# A minibinder against a Cytophagales cyclic nucleotide-binding domain

Target, a cyclic nucleotide-binding domain-containing protein from Cytophagales: MTHPLLAYFAQFIPLSPVIEDAVAASFMHQSLKRGDYLLEAGQTASYAHFVVSGALRVFTHTERADITIWLGLAGSMVVSLPSFIERKPSPEWIQAIDDTRVYSVHYNALQQLYDAHPELDRLGRLLIERYAIQLREHGFSLRCHTTTERYENLLRQRPELFEQVPLTHIASFLGMTPQAMSLARAKR

Starting binder, 86 residues: SHPPKVRDFDVMGSFEEYFIYRVRAAGGSEADVEIVREAVAEVGRHHRALLESGEIRNDSDPSAVHLRLFRRAQRVLRRLQREARQ

In silico complex, binder last:
């Protein structure tokens, strides 16, 4: 049997059968329709999600703007991380922007997995380290790259986003206006 | 427009599918598979009753439910593993 979450985790650490079973027992699958929410701002994020298919958008609202914080496609973990870790109300929404399937784990179930299986503790660290680098690079890009460079880099690194995600959300994620996005696309 | 409601989670579905597969792969009989189905059905009925009574909410911590089901499935799988070694 192919379990997409177990296949993903196996890229980082070896998985014994007992660990595979523990993960499968703790992660719940669900199907979402486009537009459904997994989290609304003001709620505490009690779950972390792995995307099997479809797309999730993490975003916030200001009075002036809808701001895309992160975009998660198949093969990625998605969570309102400050809320999940600190157990506080989330400033962010998580929404399915296409029909989406996920595996979701509750915070307490995840802590129990870590307590019972040190290998999963190591996995959690490796995943967080990977995410920290992605956040650092994204922040650097927003401060130091031109809009054309941001567009071209993202297209090279994650071309699937441009196939699956509305350009307005991608522009928001890159800190670009729709007009700047159009100009960058015209240059190819 | 306003964000729609947060979707309900399916607490039981992925557990049953996975552990039926595991039991069969370990050489389990249909009686062994039925042990998994009965565990999910029993725990599912209890969980639904708690939701209906208001004792828990749909976003309540499912950890105890998952651990209980995991222990039931592991008992079957460990027995099958022992039988395969003989």
């Amino acid at each position: 049997m192919t379990h997409p979450l177990l296949a993903y985790f196996a890229q980082f650490i070896p998985l014994s059968p007992v660990i595979e079973d523990a993960v499968a027992a703790s992660f719940m699958h669900q199907s979402l329709k486009r537009g459904d929410y997994l989290l609304e701002a003001g709620q505490t994020a009690s779950y972390a999600h792995f995307v099997v298919s479809g797309a999730l958008r993490v975003f916030t609202h200001t009075e002036r703007a809808d701001i895309t914080i992160w975009l998660g496609l198949a093969g990625s973990m998605v969570v309102s991380l400050p809320s999940f870790i600190e157990r506080k109300p989330s400033p962010e929404w998580i929404q399915a922007i296409d029909d989406t399937r996920v595996y979701s784990v509750h915070y307490n179930a995840l802590q129990q997995l870590y307590d019972a299986h040190p290998e999963l503790d190591r996995l959690g660290r490796l995943l967080i380290e990977r995410y920290a680098i992605q956040l650092r690079e994204h922040g650097f890009s927003l401060r130091c790259h031109t809009t054309t460079e941001r567009y071209e880099n993202l297209l090279r690194q994650r071309p699937e986003l441009f196939e699956q995600v509305p350009l307005t959300h991608i522009a928001s994620f890159l800190g670009m206006t729709p007009q700047a996005m159009s100009l960058a696309r015209a240059k190819r | 427009s306003h964000p729609p409601k947060v979707r309900d989670f399916d607490v039981m579905g992925s557990f049953e599918e996975y552990f039926i597969y595991r039991v069969r792969a370990a050489g389990g009989s249909e009686a062994d598979v039925e042990i998994v189905r009965e565990a999910v059905a029993e725990v599912g009925r209890h969980h639904r009753a708690l939701l209906e009574s208001g004792e828990i909410r749909n976003d309540s911590d499912p950890s105890a439910v998952h651990l209980r089901l995991f222990r039931r499935a592991q008992r079957v799988l460990r027995r099958l593993q022992r039988e395969a070694r003989q």

The site spans the target's N terminus, a helical surface carrying Asp21, Ala24 and Ala25, and strands carrying Met28, His29, Gln30 and Tyr47. The binder starts with its N-terminal loop on the strands and its helices 1 and 3 against the helical surface. All structures and binding effects here are computed, and however reasonable they look, none has been measured.

## The N-terminal loop and the aromatic contacts

Step 1 makes S1G, which is predicted to be advantageous. Neither serine nor glycine holds a steady target contact here, and binder Val6 loses its packing on target Leu38, so the contacts do not explain the gain. This variant becomes the current lead.

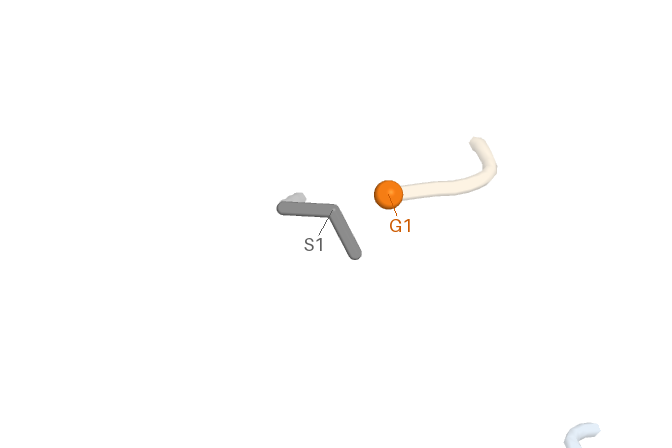
S1G, with no target residue near enough to draw; close-ups show the old side chain in gray, the new in orange and target residues in blue. Throughout, dashed lines are the polar contacts of just the one model drawn; the text follows the consensus of the predictions, so the two can differ.

Step 2 pairs F9W with Y21R and is predicted to be severely damaging. In the current lead, binder Phe9 rests on target Met28, Gln30, Tyr47 and Ser104, while binder Tyr21 packs against target Met1 and hydrogen-bonds to its backbone. The variant has no reliable placement, and either the larger ring or the new charge could be responsible.

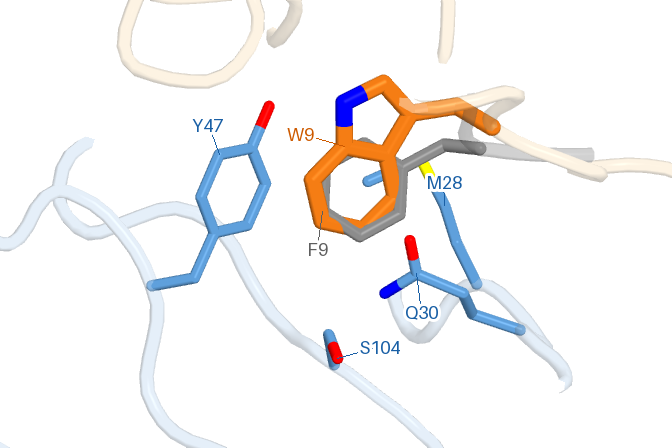
F9W with target Met28, Gln30, Tyr47 and Ser104.

In step 3, F70Y is also predicted to be severely damaging. Tyrosine covers the same target residues as phenylalanine: Asp21, Ala22 and Ala25. The contacts offer no clear reason, although a hydroxyl may be costly to bury against alanines and an acid.

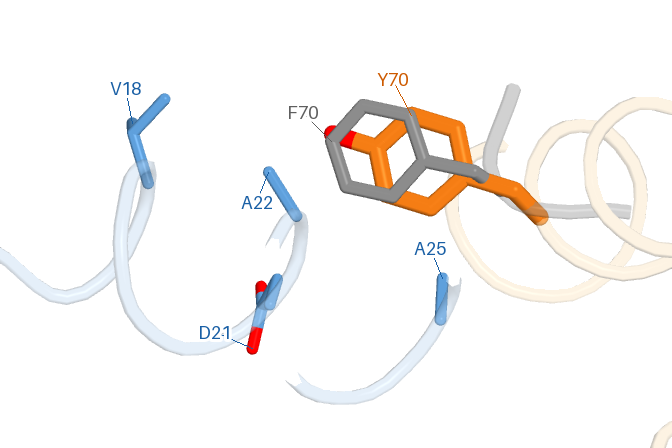
F70Y with target Val18, Asp21, Ala22 and Ala25.

## Helix 1 and its surroundings

Step 4 combines G13H and H46M, for a change predicted to be advantageous. Binder His13 packs on target His29, where glycine had no lasting contact; position 46 stays off the interface. The binder shifts, so that its Glu17 reaches target His3 and Tyr103 and its Tyr18 reaches target Leu6, while its Phe15 and Phe19 lose their packing. Neither substitution can be credited alone, and both enter the current lead.

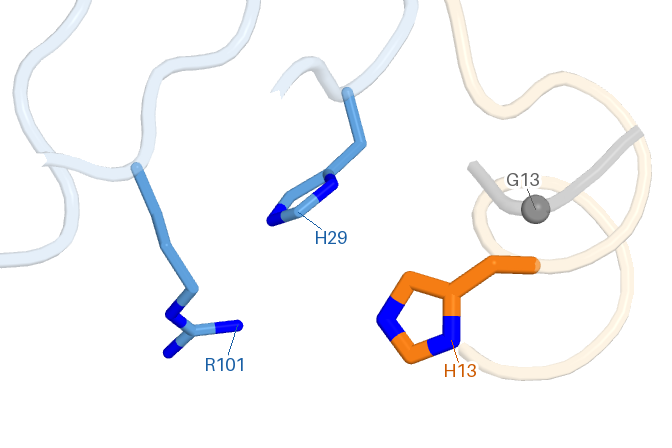
G13H with target His29 and Arg101, the old binder overlaid on the new pose.

Y18H, in step 5, is predicted to be highly damaging. Binder Tyr18 lies among target His3, Leu6, Glu20, Asp21 and Ala24, hydrogen-bonding to both the side chain and backbone of Asp21. Histidine keeps the side-chain bond but loses the backbone bond and the packing on His3, Leu6 and Asp21, and the pose moves. The smaller ring probably cannot span this patch.

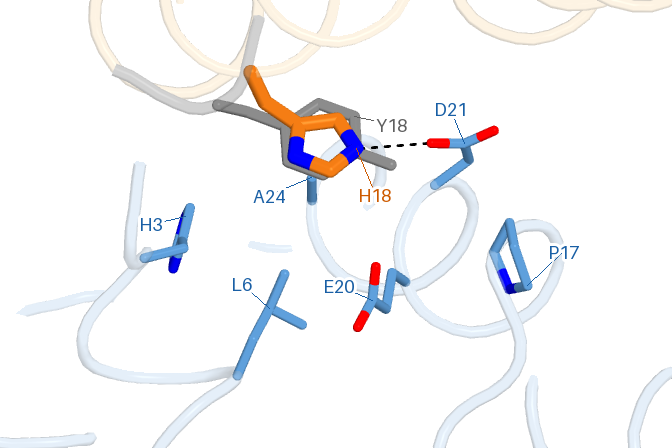
Y18H with target His3, Leu6, Glu20, Asp21 and Ala24.

Step 6 introduces V11N and E17L, together predicted to be severely damaging. Position 11 makes no steady contact before or after. Binder Glu17 packs on target His3, Pro4 and Tyr103 and hydrogen-bonds to Tyr103, whereas leucine holds none of these. The binder moves and its Phe9 leaves the strands. Losing the carboxylate is a plausible cause, though V11N may contribute.

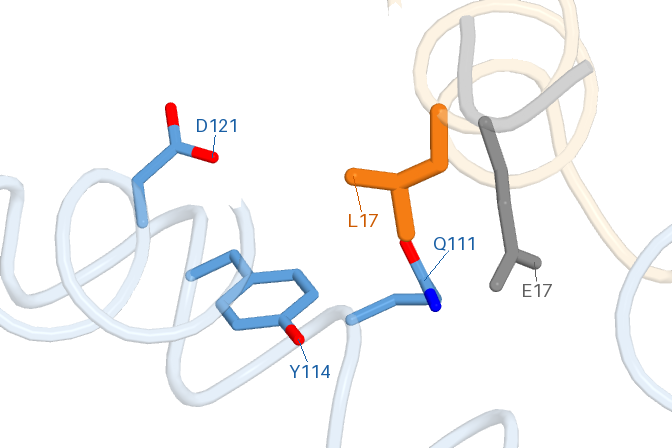
E17L with target Gln111, Tyr114 and Asp121, the old binder overlaid on the new pose.

For step 7, V11L with F70Y, the prediction is again strongly damaging. Binder Leu11 gains packing on target Met28, but Tyr70 loses the phenylalanine's contact with target Ala24, and several helix 1 contacts disappear. Given step 3, F70Y is the likelier cause.

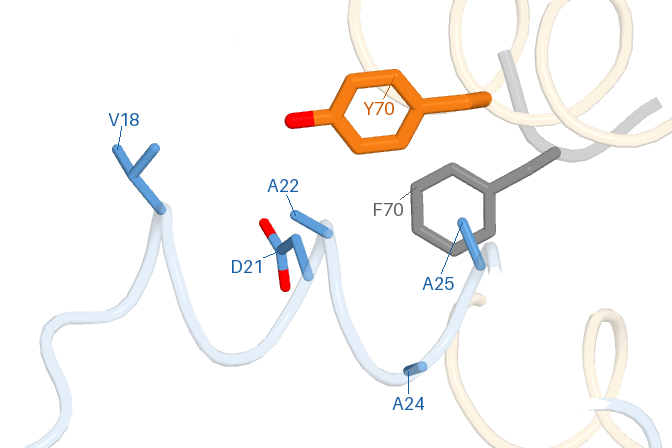
F70Y with target Asp21, Ala24 and Ala25.

Step 8 brings D8Y and R22Y and is predicted to be severely damaging, leaving no dependable pose. Binder Asp8 only grazes target Gln30, but Arg22 packs on target Pro17 and forms salt bridges with Glu20 and Asp21. Tyrosine cannot supply that positive charge, which may be the main loss.

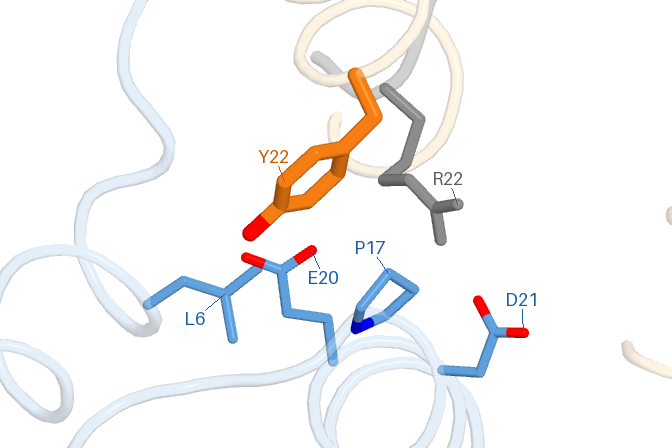
R22Y overlaid on the earlier pose, with target Pro17, Glu20 and Asp21.

## The loop along the strands and the start of helix 1

On its own, F9L in step 9 is predicted to be highly damaging. The phenylalanine lies across target Met28, Gln30 and Tyr47, and with leucine the binder finds no convincing position. Hydrophobicity alone seems insufficient, and the flat ring probably matters.

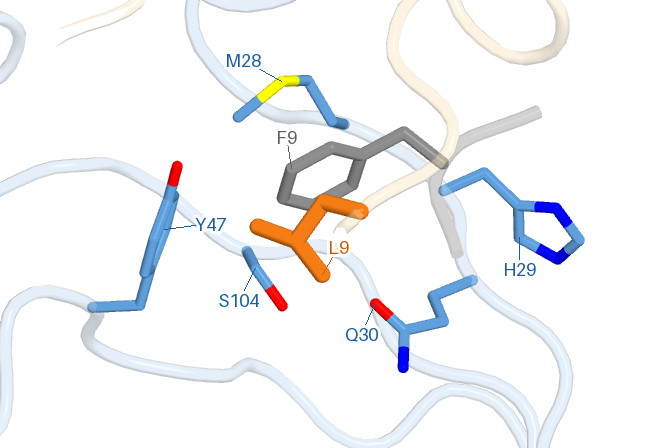
F9L with target Met28, Gln30 and Tyr47.

Step 10 joins D8A to F9M and is likewise predicted to be severely damaging. Neither new side chain stays in touch with the target. The pose shifts, breaking the backbone hydrogen bond between binder Asp10 and target His29. This fits Phe9 anchoring the loop, although D8A is not tested alone.

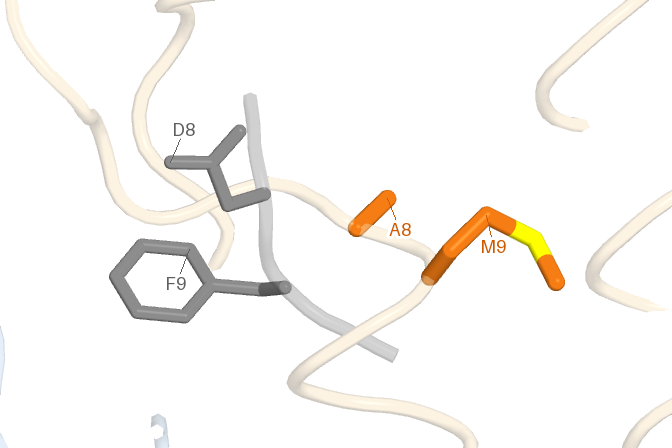
F9M and D8A, the old binder overlaid on the new pose, with no target residue in range.

Step 11 makes E17T, predicted to be strongly damaging, with no trustworthy pose remaining. Short, branched threonine presumably cannot reach the hydroxyl of target Tyr103 or lie along His3 and Pro4 as glutamate does.

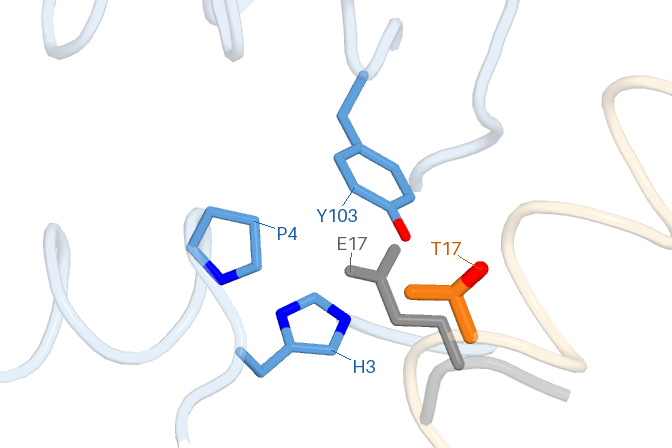
E17T overlaid on the earlier pose, with target His3, Pro4 and Tyr103.

D10Q follows in step 12 and is predicted to be severely damaging; the binder cannot be placed reliably. Its Asp10 bonds to target His29 backbone to backbone, which glutamine could also do, so the contacts leave this unexplained. Aspartate may help shape the turn into helix 1.

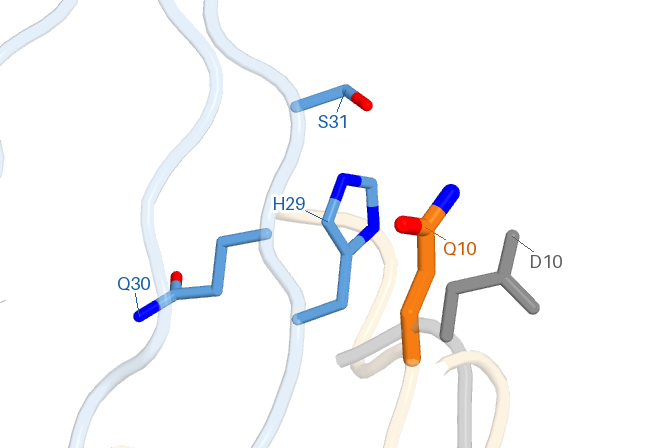
D10Q with target His29, Gln30 and Ser31.

## Helix 1 beside the target's N terminus

Step 13 combines D8A and Y21V, with an effect predicted to be highly damaging. In the current lead, binder Tyr21 packs on target Thr2, His3, Leu6 and Glu20 and hydrogen-bonds to Glu20. The variant has no well-defined pose. Valine lacks both the ring and the hydroxyl, though D8A could share the blame.

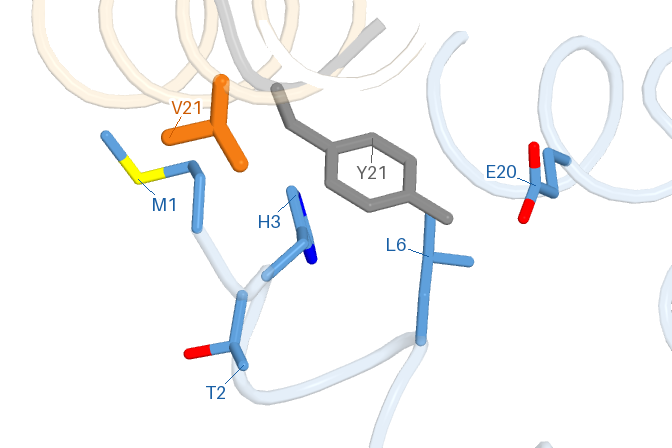
Y21V overlaid on the earlier pose, with target Thr2, His3, Leu6 and Glu20.

In step 14, Y21M alone is predicted to be severely damaging, again without a credible pose. Methionine is long and hydrophobic but offers no flat face and no hydrogen-bond donor for target Glu20, suggesting that this position needs one or both.

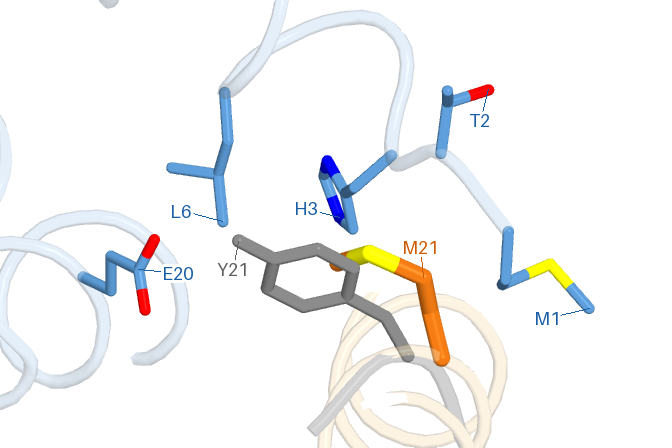
Y21M overlaid on the earlier pose, with target Thr2, His3, Leu6 and Glu20.

E17N and S60L make up step 15, which is predicted to be strongly damaging and leaves the placement uncertain. Binder Ser60 merely brushes target His106. Asparagine is shorter than glutamate and uncharged, so, in line with step 11, it may fail to hold target Tyr103.

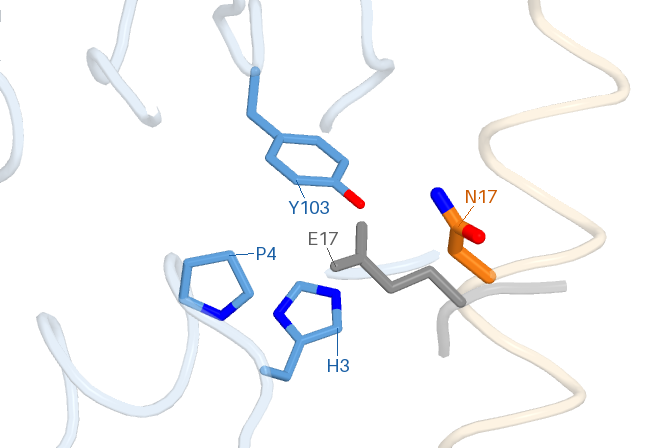
E17N overlaid on the earlier pose, with target His3, Pro4 and Tyr103.

Step 16 applies E17A and Y21H, predicted to be severely damaging, and no reliable complex emerges. Alanine cannot hydrogen-bond to target Tyr103, and histidine has less reach toward target Glu20 than tyrosine. Their separate effects are unknown.

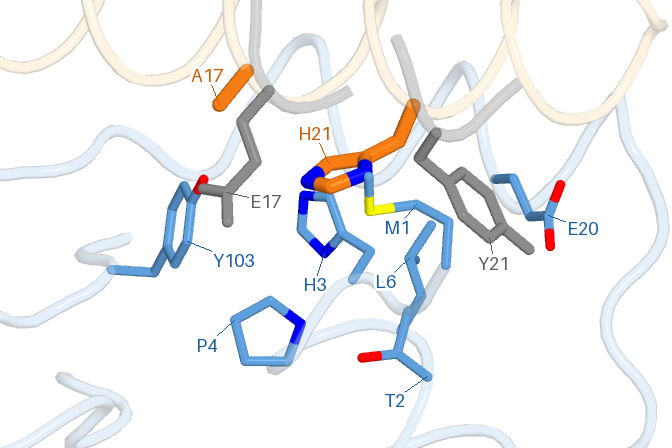
Y21H and E17A overlaid on the earlier pose, with target His3, Pro4, Leu6, Glu20 and Tyr103.

## Helix 3 and the loop before it

Step 17 makes N58D and S60D, a pair predicted to be advantageous. Neither aspartate contacts the target steadily, the faint touch of Ser60 on target His106 is gone, and binder Ser14 loses its hydrogen bond to the backbone of target His29. The contacts do not account for the gain, which might involve overall charge or loop shape. Both substitutions join the current lead.

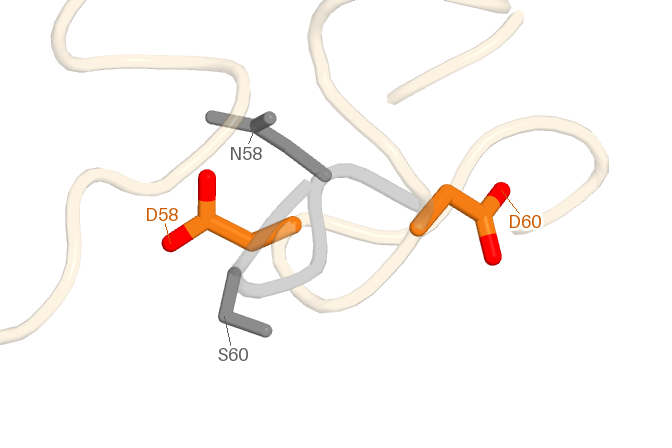
S60D and N58D, the old binder overlaid on the new pose, with no target residue in range.

In step 18, F70I is predicted to be highly damaging, and the pose becomes unreliable. Binder Phe70 covers target Asp21, Ala24 and Ala25. With tyrosine also disfavored, this shallow surface appears to suit a flat, wholly nonpolar ring.

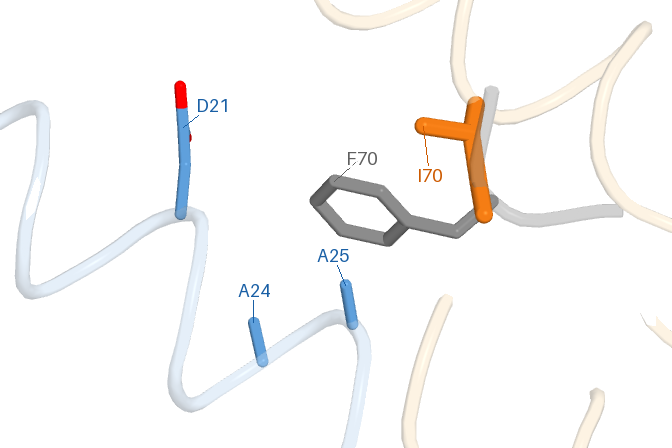
F70I overlaid on the earlier pose, with target Asp21, Ala24 and Ala25.

## What this target wants from a binder

The best design carries S1G, G13H, H46M, N58D and S60D. It is predicted to be far better than the start, with a confidently modelled interface.

Final binder: GHPPKVRDFDVMHSFEEYFIYRVRAAGGSEADVEIVREAVAEVGRMHRALLESGEIRDDDDPSAVHLRLFRRAQRVLRRLQREARQ

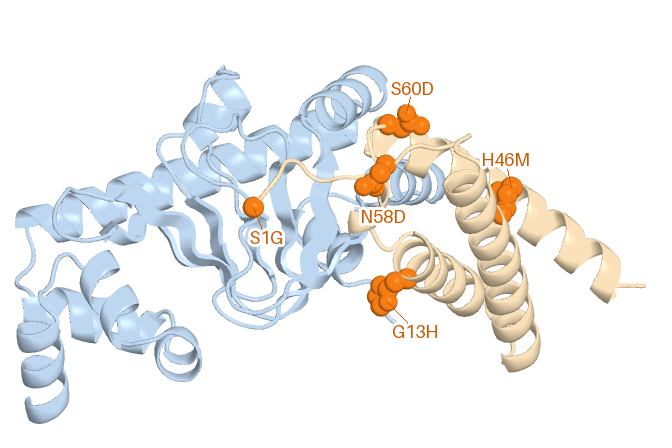
The final complex, with the target pale blue, the binder pale orange and the side chains that differ from the start as orange spheres.

The predictions favor phenylalanine at binder position 9, over target Met28, Gln30 and Tyr47, and at position 70, over target Ala24 and Ala25. They favor tyrosine at 18 and 21, where the rings pack on target His3 and Leu6 and the side chains can hydrogen-bond to target Asp21 and Glu20, respectively. Binder Glu17 supplies a long acceptor for target Tyr103, and Asp10 is preferred to glutamine where the backbone pairs with target His29.

Binder Arg22 complements the target's acidic Glu20 and Asp21, and His13 packs on target His29 and finally bonds to Arg101, though neither is tested alone. Binder His66 and Gln74, never varied, hydrogen-bond to the target's Ala25 backbone and Asp21, respectively.

The predictions argue against making these aromatics smaller or aliphatic, adding a hydroxyl at 70, or replacing the acids at 10 and 17. The modelled gains come from positions that start with little or no target contact, while the central side chains are kept.